# Designing a minibinder against ribosomal protein uL29

A phenylalanine sits on a helix of bacterial uL29, a protein of the large ribosomal subunit, in a site otherwise rich in arginine and lysine. That site is the target for an 81-residue minibinder that meets it with two helices.

Target sequence: MKASELRAKDVAALEQEVKDLLKAHFGLRMQKGTQQLGNTASLRLTRRDIARAKTILAEKKKGAAQ

Starting binder: SEDELVDEIEEYIESQFEKYAPRYQSIARRLQEALAEGRIDESEFEERYESTIDRLVSEMDARIDEFVERLMRERAERAAQ

Backbone model:
């Protein structure tokens, strides 16, 4: 599961995962032209994964600062 | 709530991709044309494409971090009132 997998990563690994997801999302947007409906779900999923990863990163950094 | 936080960040991320889209698309189109015209080979195309994406990703990653930090600070301030 993506959420549980994201939470299992340390901060450095999660930061790299975010960069990988951002790159993947750019790739999906390049493919969008002639396959717009076919790529819509993948665009939403990668975008939401990025948002979730950023939230988890903030939580980890806040917890570490305790 | 966490879902509400994720929703706000997702909206911001989409706005960032929309902001960067013209720049990204213009560069990608020029690289594709150079490849098709034989001015660069596939290896050089991949290198320049990846360099462009890496640069944009770094800029967006920083903008998203700034937004998330501000959003969490604002939420904490509202909760303390």
């Amino acid at each position: 599961m993506k959420a549980s997998e994201l939470r299992a990563k340390d901060v450095a690994a999660l930061e790299q995962e975010v960069k990988d997801l951002l790159k993947a999302h750019f790739g999906l947007r390049m493919q969008k032209g002639t396959q717009q409906l076919g790529n819509t779900a993948s665009l939403r999923l990668t975008r939401r994964d990025i948002a979730r990863a950023k939230t988890i990163l903030a939580e980890k950094k806040k917890g570490a600062a305790q | 709530s966490e879902d509400e936080l994720v929703d706000e960040i997702e909206e911001y991320i989409e706005s960032q991709f929309e902001k960067y889209a013209p720049r990204y698309q213009s560069i990608a189109r020029r690289l594709q044309e150079a490849l098709a015209e034989g001015r660069i080979d596939e290896s050089e195309f991949e290198e320049r494409y990846e360099s462009t994406i890496d640069r944009l990703v770094s800029e967006m990653d920083a903008r998203i971090d700034e937004f998330v930090e501000r959003l969490m600070r604002e939420r904490a301030e509202r909760a303390a009132q």

All structures and binding changes here are computational predictions, not laboratory observations. Each variant makes two changes to the working design, the best binder so far, and they are carried forward only if predicted binding improves.

1. Glu2→Arg with Phe17→Ala produces weaker predicted binding. The binder's Phe17 nestles among target Leu22, His25, Phe26 and Arg29, whereas alanine reaches only Arg29. Position 2 trades one like-charge neighbour on the target, Glu59, for another, Arg7. The lost ring is the likelier cause, though the changes are not tested apart.

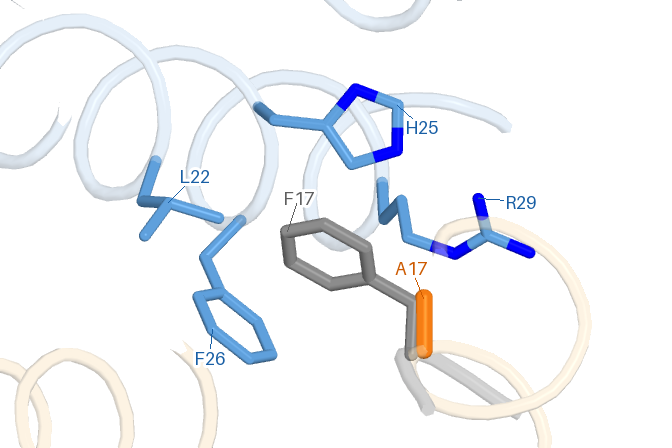
Phe17→Ala, with the old side chain in gray, the new one in orange, and target Leu22, His25, Phe26 and Arg29 in blue. Only one of the repeated predictions is pictured each time, with dashes for its possible hydrogen bonds; the text counts only contacts that most of the models share.

2. Set against the working design, Glu10→Arg with Glu18→Tyr is predicted to bind far worse. The binder's Glu10 forms salt bridges with target Arg47 and Arg48; arginine loses both and brings a positive charge close to Arg47. Tyrosine at 18 gives up a bridge to target Arg29. Charge repulsion plausibly compounds the loss of these pairings.

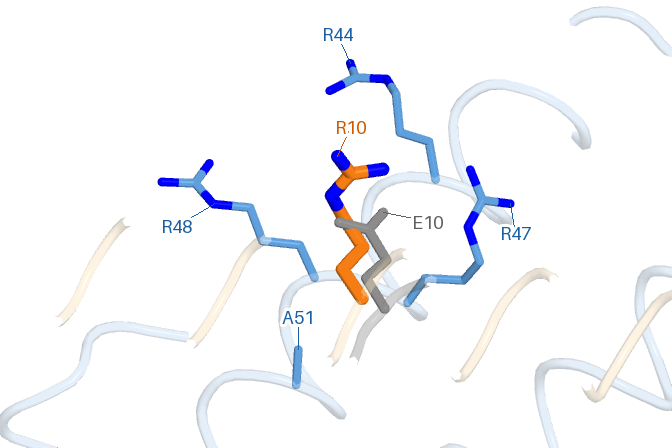
Glu10→Arg beside target Arg44, Arg47, Arg48 and Ala51.

3. The variant with Phe17→His and Ile64→Arg is computed to lower affinity sharply. The original side chains rest against the target's Phe26 patch and Lys54, respectively. The new complex cannot be modelled reliably, so there are no new contacts to explain the drop.

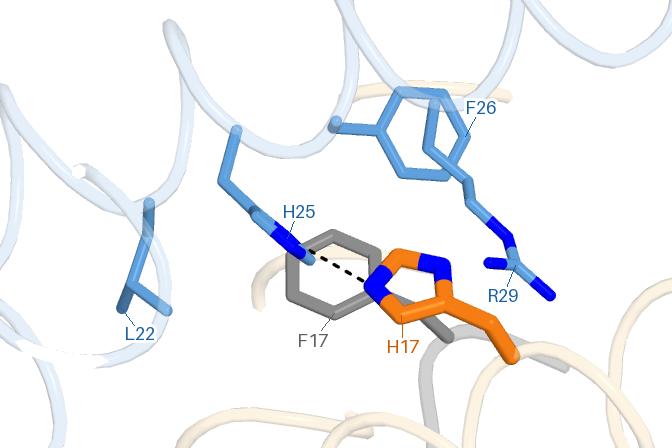
Phe17→His with target Leu22, His25, Phe26 and Arg29.

4. With Ile9→Val and Ile13→Leu, the binder is expected to hold about as tightly as before. Position 9 still touches target Ala51, and position 13 still meets target Arg47, Ile50 and Ala51. Both seem to tolerate a modest reshaping of a nonpolar side chain.

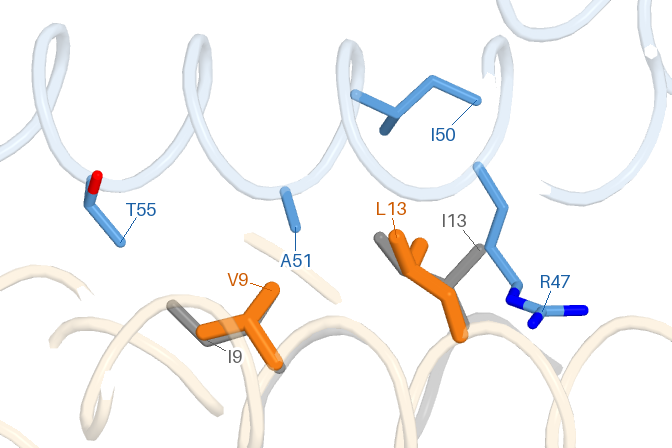
Ile13→Leu and Ile9→Val near target Arg47, Ile50, Ala51 and Thr55.

5. Glu10→Tyr with Phe17→Glu leaves predicted binding essentially unaltered. Tyrosine loses the salt bridges to target Arg47 and Arg48, but lies against both and hydrogen-bonds to Arg47. Glutamate at 17 leaves target Leu22, hydrogen-bonds to His25 and pairs with Arg29 and Arg47. These new polar contacts may repay what is lost.

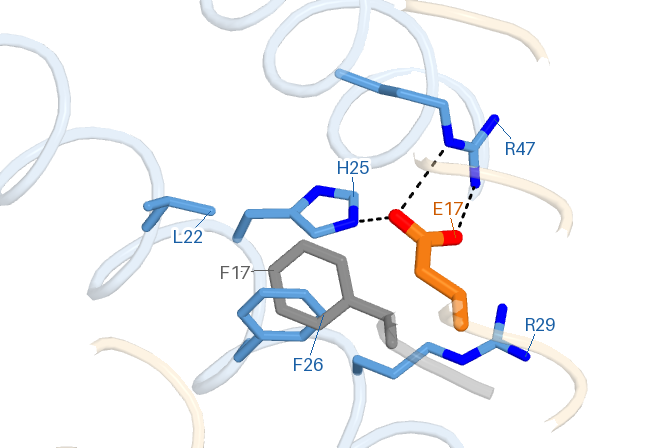
Phe17→Glu among target Leu22, His25, Phe26, Arg29 and Arg47.

6. The Ile9→Glu, Glu18→Lys variant is judged equivalent to the working design in modelled binding. Glutamate at 9 stays against target Ala51 and adds a hydrogen bond to Thr55. Lysine at 18 loses the salt bridge to target Arg29 and only grazes it, suggesting that this bridge is dispensable or offset elsewhere.

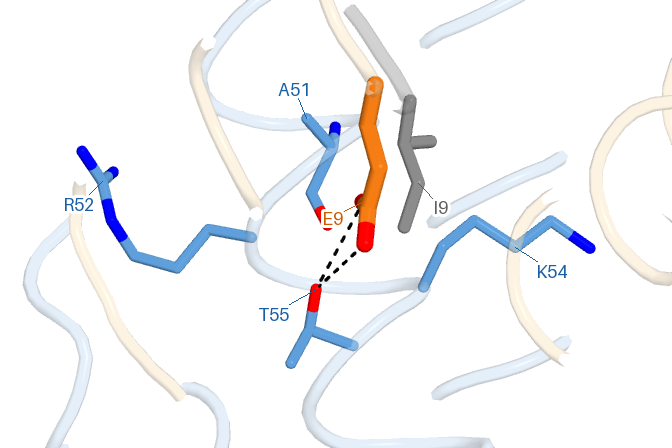
Ile9→Glu beside target Ala51, Arg52, Lys54 and Thr55.

7. Leu5→Ala with Ile53→Met is predicted to preserve affinity. The binder's Leu5 only brushes target Thr55, so shortening it probably costs little. Methionine at 53 keeps isoleucine's contacts with target Lys23 and Phe26.

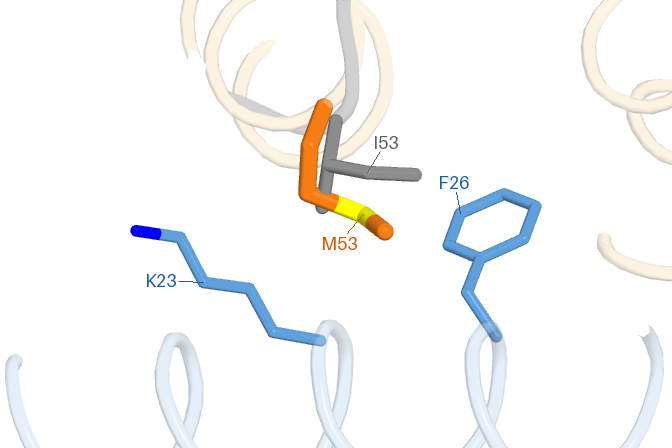
Ile53→Met with target Lys23 and Phe26.

8. Carrying Ile13→His and Asp65→Gln, the binder is modelled to bind about as tightly as the working design. Histidine keeps target Arg47 but exchanges Ile50 and Ala51 for Leu22 and His25. Glutamine replaces a salt bridge to target Lys54 with a hydrogen bond and close packing. Both positions appear to find workable alternatives.

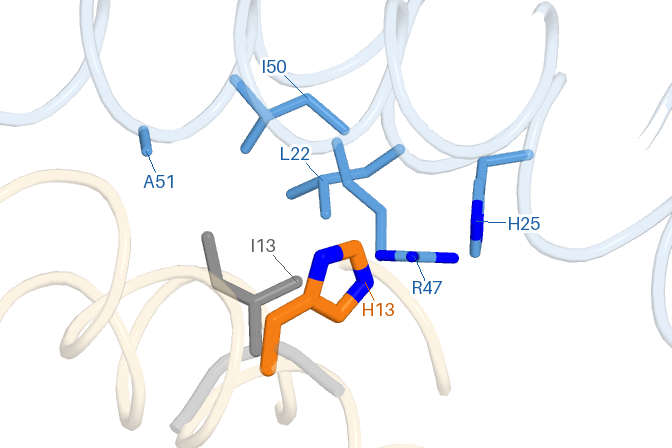
Ile13→His among target Leu22, His25, Arg47, Ile50 and Ala51.

9. Phe17→Tyr with Ile64→Trp produces much weaker predicted binding. Tyrosine hydrogen-bonds to the backbone of target Leu22 but loses Phe26, while tryptophan reaches beyond target Lys54 to Leu22 and Ile50. Two enlarged side chains may crowd this region, though the contacts alone do not explain so large a drop.

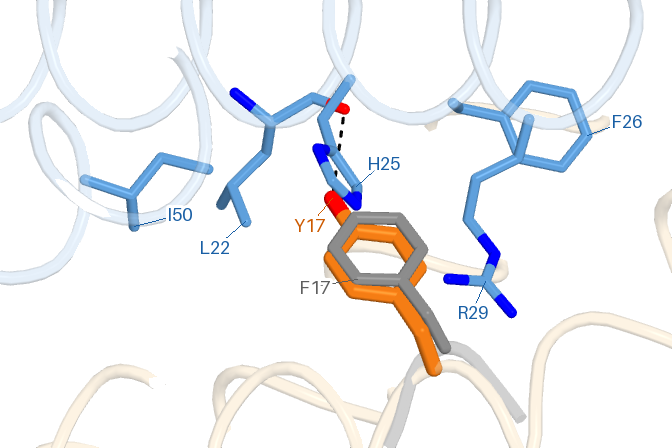
Phe17→Tyr with target Leu22, His25, Phe26, Arg29 and Ile50.

10. Compared with the working design, Ile9→Thr with Asp65→Ser comes out level in computed binding. Threonine keeps the contact with target Ala51. Serine offers target Lys54 a hydrogen bond in place of a salt bridge, and the binder's Asp61 adds a backbone hydrogen bond to that lysine, perhaps compensating.

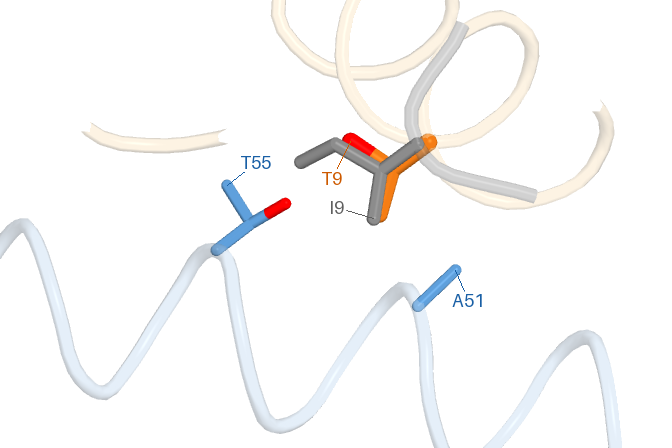
Ile9→Thr beside target Ala51 and Thr55.

11. Glu18→Tyr with Tyr24→Ile is computed to preserve affinity. Position 18 again loses its bridge to target Arg29. Isoleucine at 24 keeps target Phe26 but loses Met30, which the binder's Gln25 now touches. Since Glu18→Tyr is tolerated here, Glu10→Arg becomes the likelier culprit in variant 2.

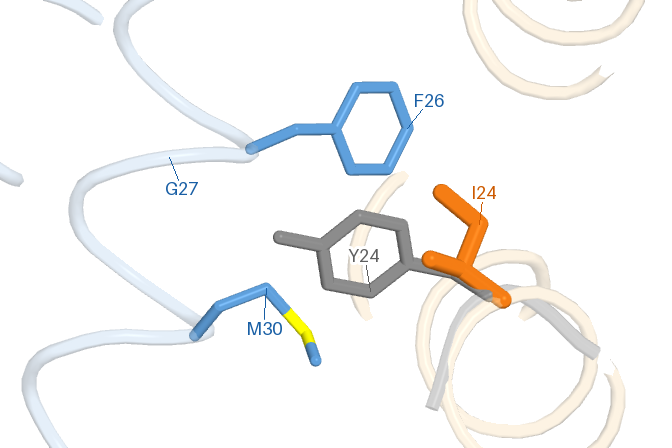
Tyr24→Ile near target Phe26, Gly27 and Met30.

12. With Tyr24→Leu and Asp65→Ser, the binder is predicted to bind more tightly, and this becomes the working design. Leucine touches both target Phe26 and Met30, as tyrosine does, and the binder's Tyr20 and Gln25 join that patch. Serine again swaps the salt bridge to target Lys54 for a hydrogen bond. Its neutral showing in variant 10 hints that leucine's fit matters, but neither change is tested alone.

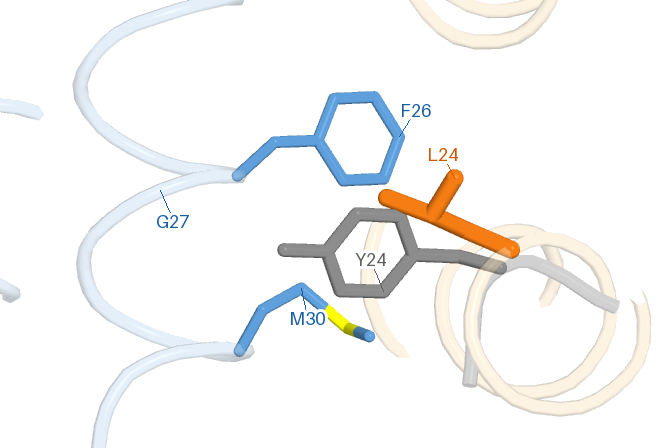
Tyr24→Leu near target Phe26, Gly27 and Met30.

13. Val6→Phe with Ile64→Arg produces far weaker modelled binding. Phenylalanine extends valine's contact with target Arg52 to Arg48 and Ala51, while the binder's Glu10 stops packing against Arg48. Arginine at 64 still lies against target Lys54, but now sets one positive charge beside another. Repulsion there would also fit variant 3.

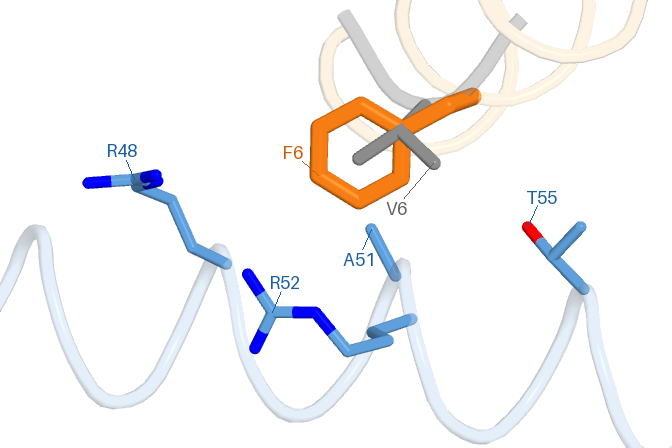
Val6→Phe among target Arg48, Ala51, Arg52 and Thr55.

14. The Glu14→Arg, Ile53→Leu variant is judged better in predicted binding and becomes the working design. Leucine keeps target Lys23 and restores a contact with Phe26 that position 53 lost in variant 12. Arginine gives up salt bridges to target Arg29 and Arg47 and simply rests against Arg47. Meanwhile, the binder's Glu10 gains a bridge to target Arg44, and its Glu18 gains one to target Arg29. Better packing, rearranged charge pairs or both could account for the gain.

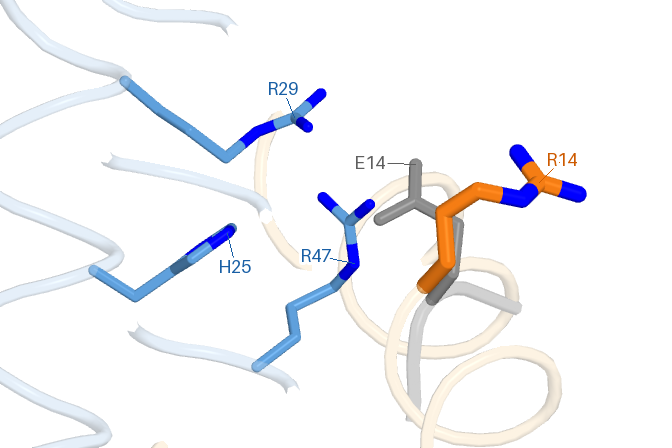
Glu14→Arg beside target His25, Arg29 and Arg47.

15. Asp61→Glu with Ile64→Glu is predicted to lower affinity. Position 61 keeps its bonds to target Lys54 and also reaches Lys19. Glutamate at 64 touches target Leu22 as well as Lys54, but forms no salt bridge. Partly burying an unpaired charge may be the cost.

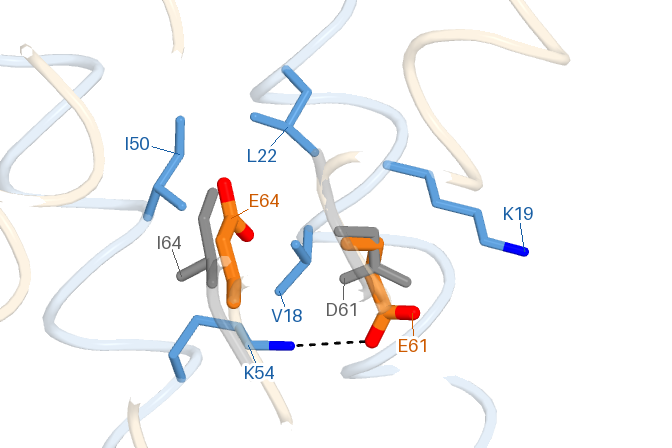
Asp61→Glu and Ile64→Glu with target Val18, Lys19, Leu22, Ile50 and Lys54.

16. With Asp3→Glu and Asp61→Ser, the binder is expected to hold about as tightly as the working design. Position 3, previously without a lasting contact, gains a salt bridge to target Arg48. Serine trades the bridge to target Lys54 for a hydrogen bond and keeps the backbone bond. Gain and loss may cancel, or both may be small.

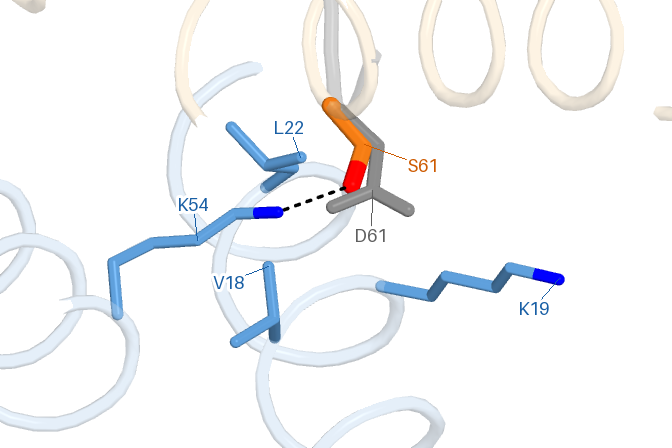
Asp61→Ser near target Val18, Lys19, Leu22 and Lys54.

17. Ile13→Val with Ile64→Phe produces much weaker computed binding. Valine keeps target Arg47 and Ile50 but no longer reaches Ala51. Phenylalanine spreads from target Lys54 onto Leu22 and Ile50, as tryptophan does in variant 9. The parallel suggests that a large ring fits poorly at 64 despite touching more of the target.

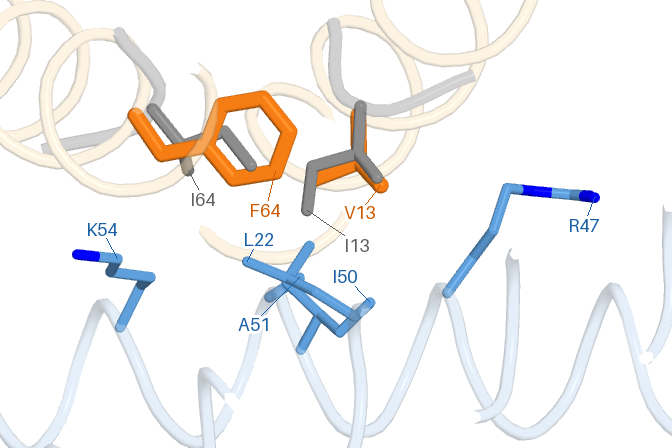
Ile13→Val and Ile64→Phe among target Leu22, Arg47, Ile50, Ala51 and Lys54.

The best design overall is variant 14, which carries Glu14→Arg, Tyr24→Leu, Ile53→Leu and Asp65→Ser and is predicted to bind better than the start.

Final binder: SEDELVDEIEEYIRSQFEKYAPRLQSIARRLQEALAEGRIDESEFEERYESTLDRLVSEMDARISEFVERLMRERAERAAQ

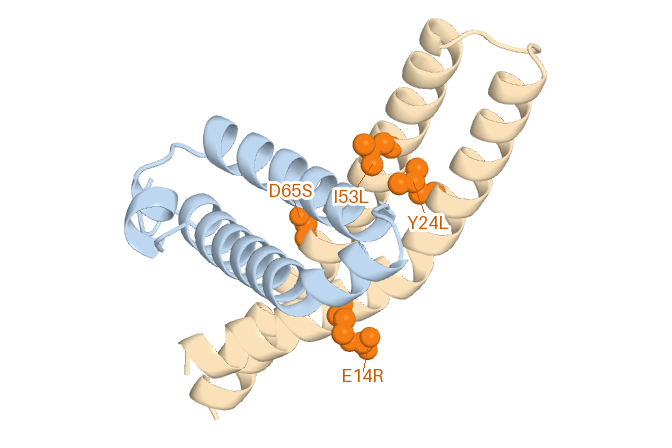
The final complex, with the target in pale blue, the binder in pale orange and the side chains that differ from the start as orange spheres.

The predictions favor a nonpolar cover for the target's Leu22, Phe26 and Met30. The binder supplies it with Phe17, Tyr20, Val57, Met60 and leucines at 24 and 53, each leucine arriving in one of the improved pairs. Phenylalanine is the safest choice at 17: only glutamate, with new salt bridges and Tyr10 alongside, keeps pace.

Around that patch, they favor acidic partners for the target's positive charges, notably binder Glu10 facing target Arg44, Arg47 and Arg48. Not every salt bridge appears necessary, since binder position 14 accepts arginine, and a hydrogen-bonding serine serves at 61 or 65. Binder positions 9 and 18 tolerate varied side chains, and 13 accepts leucine or histidine.

Above all, the predictions favor keeping the binder's medium-sized, nonpolar Ile64 against target Lys54. Every variant that puts a charge or an aromatic ring there fares worse, though always with a second change present. The other choices they disfavor are arginine at binder position 10 and stripping position 17 down to alanine.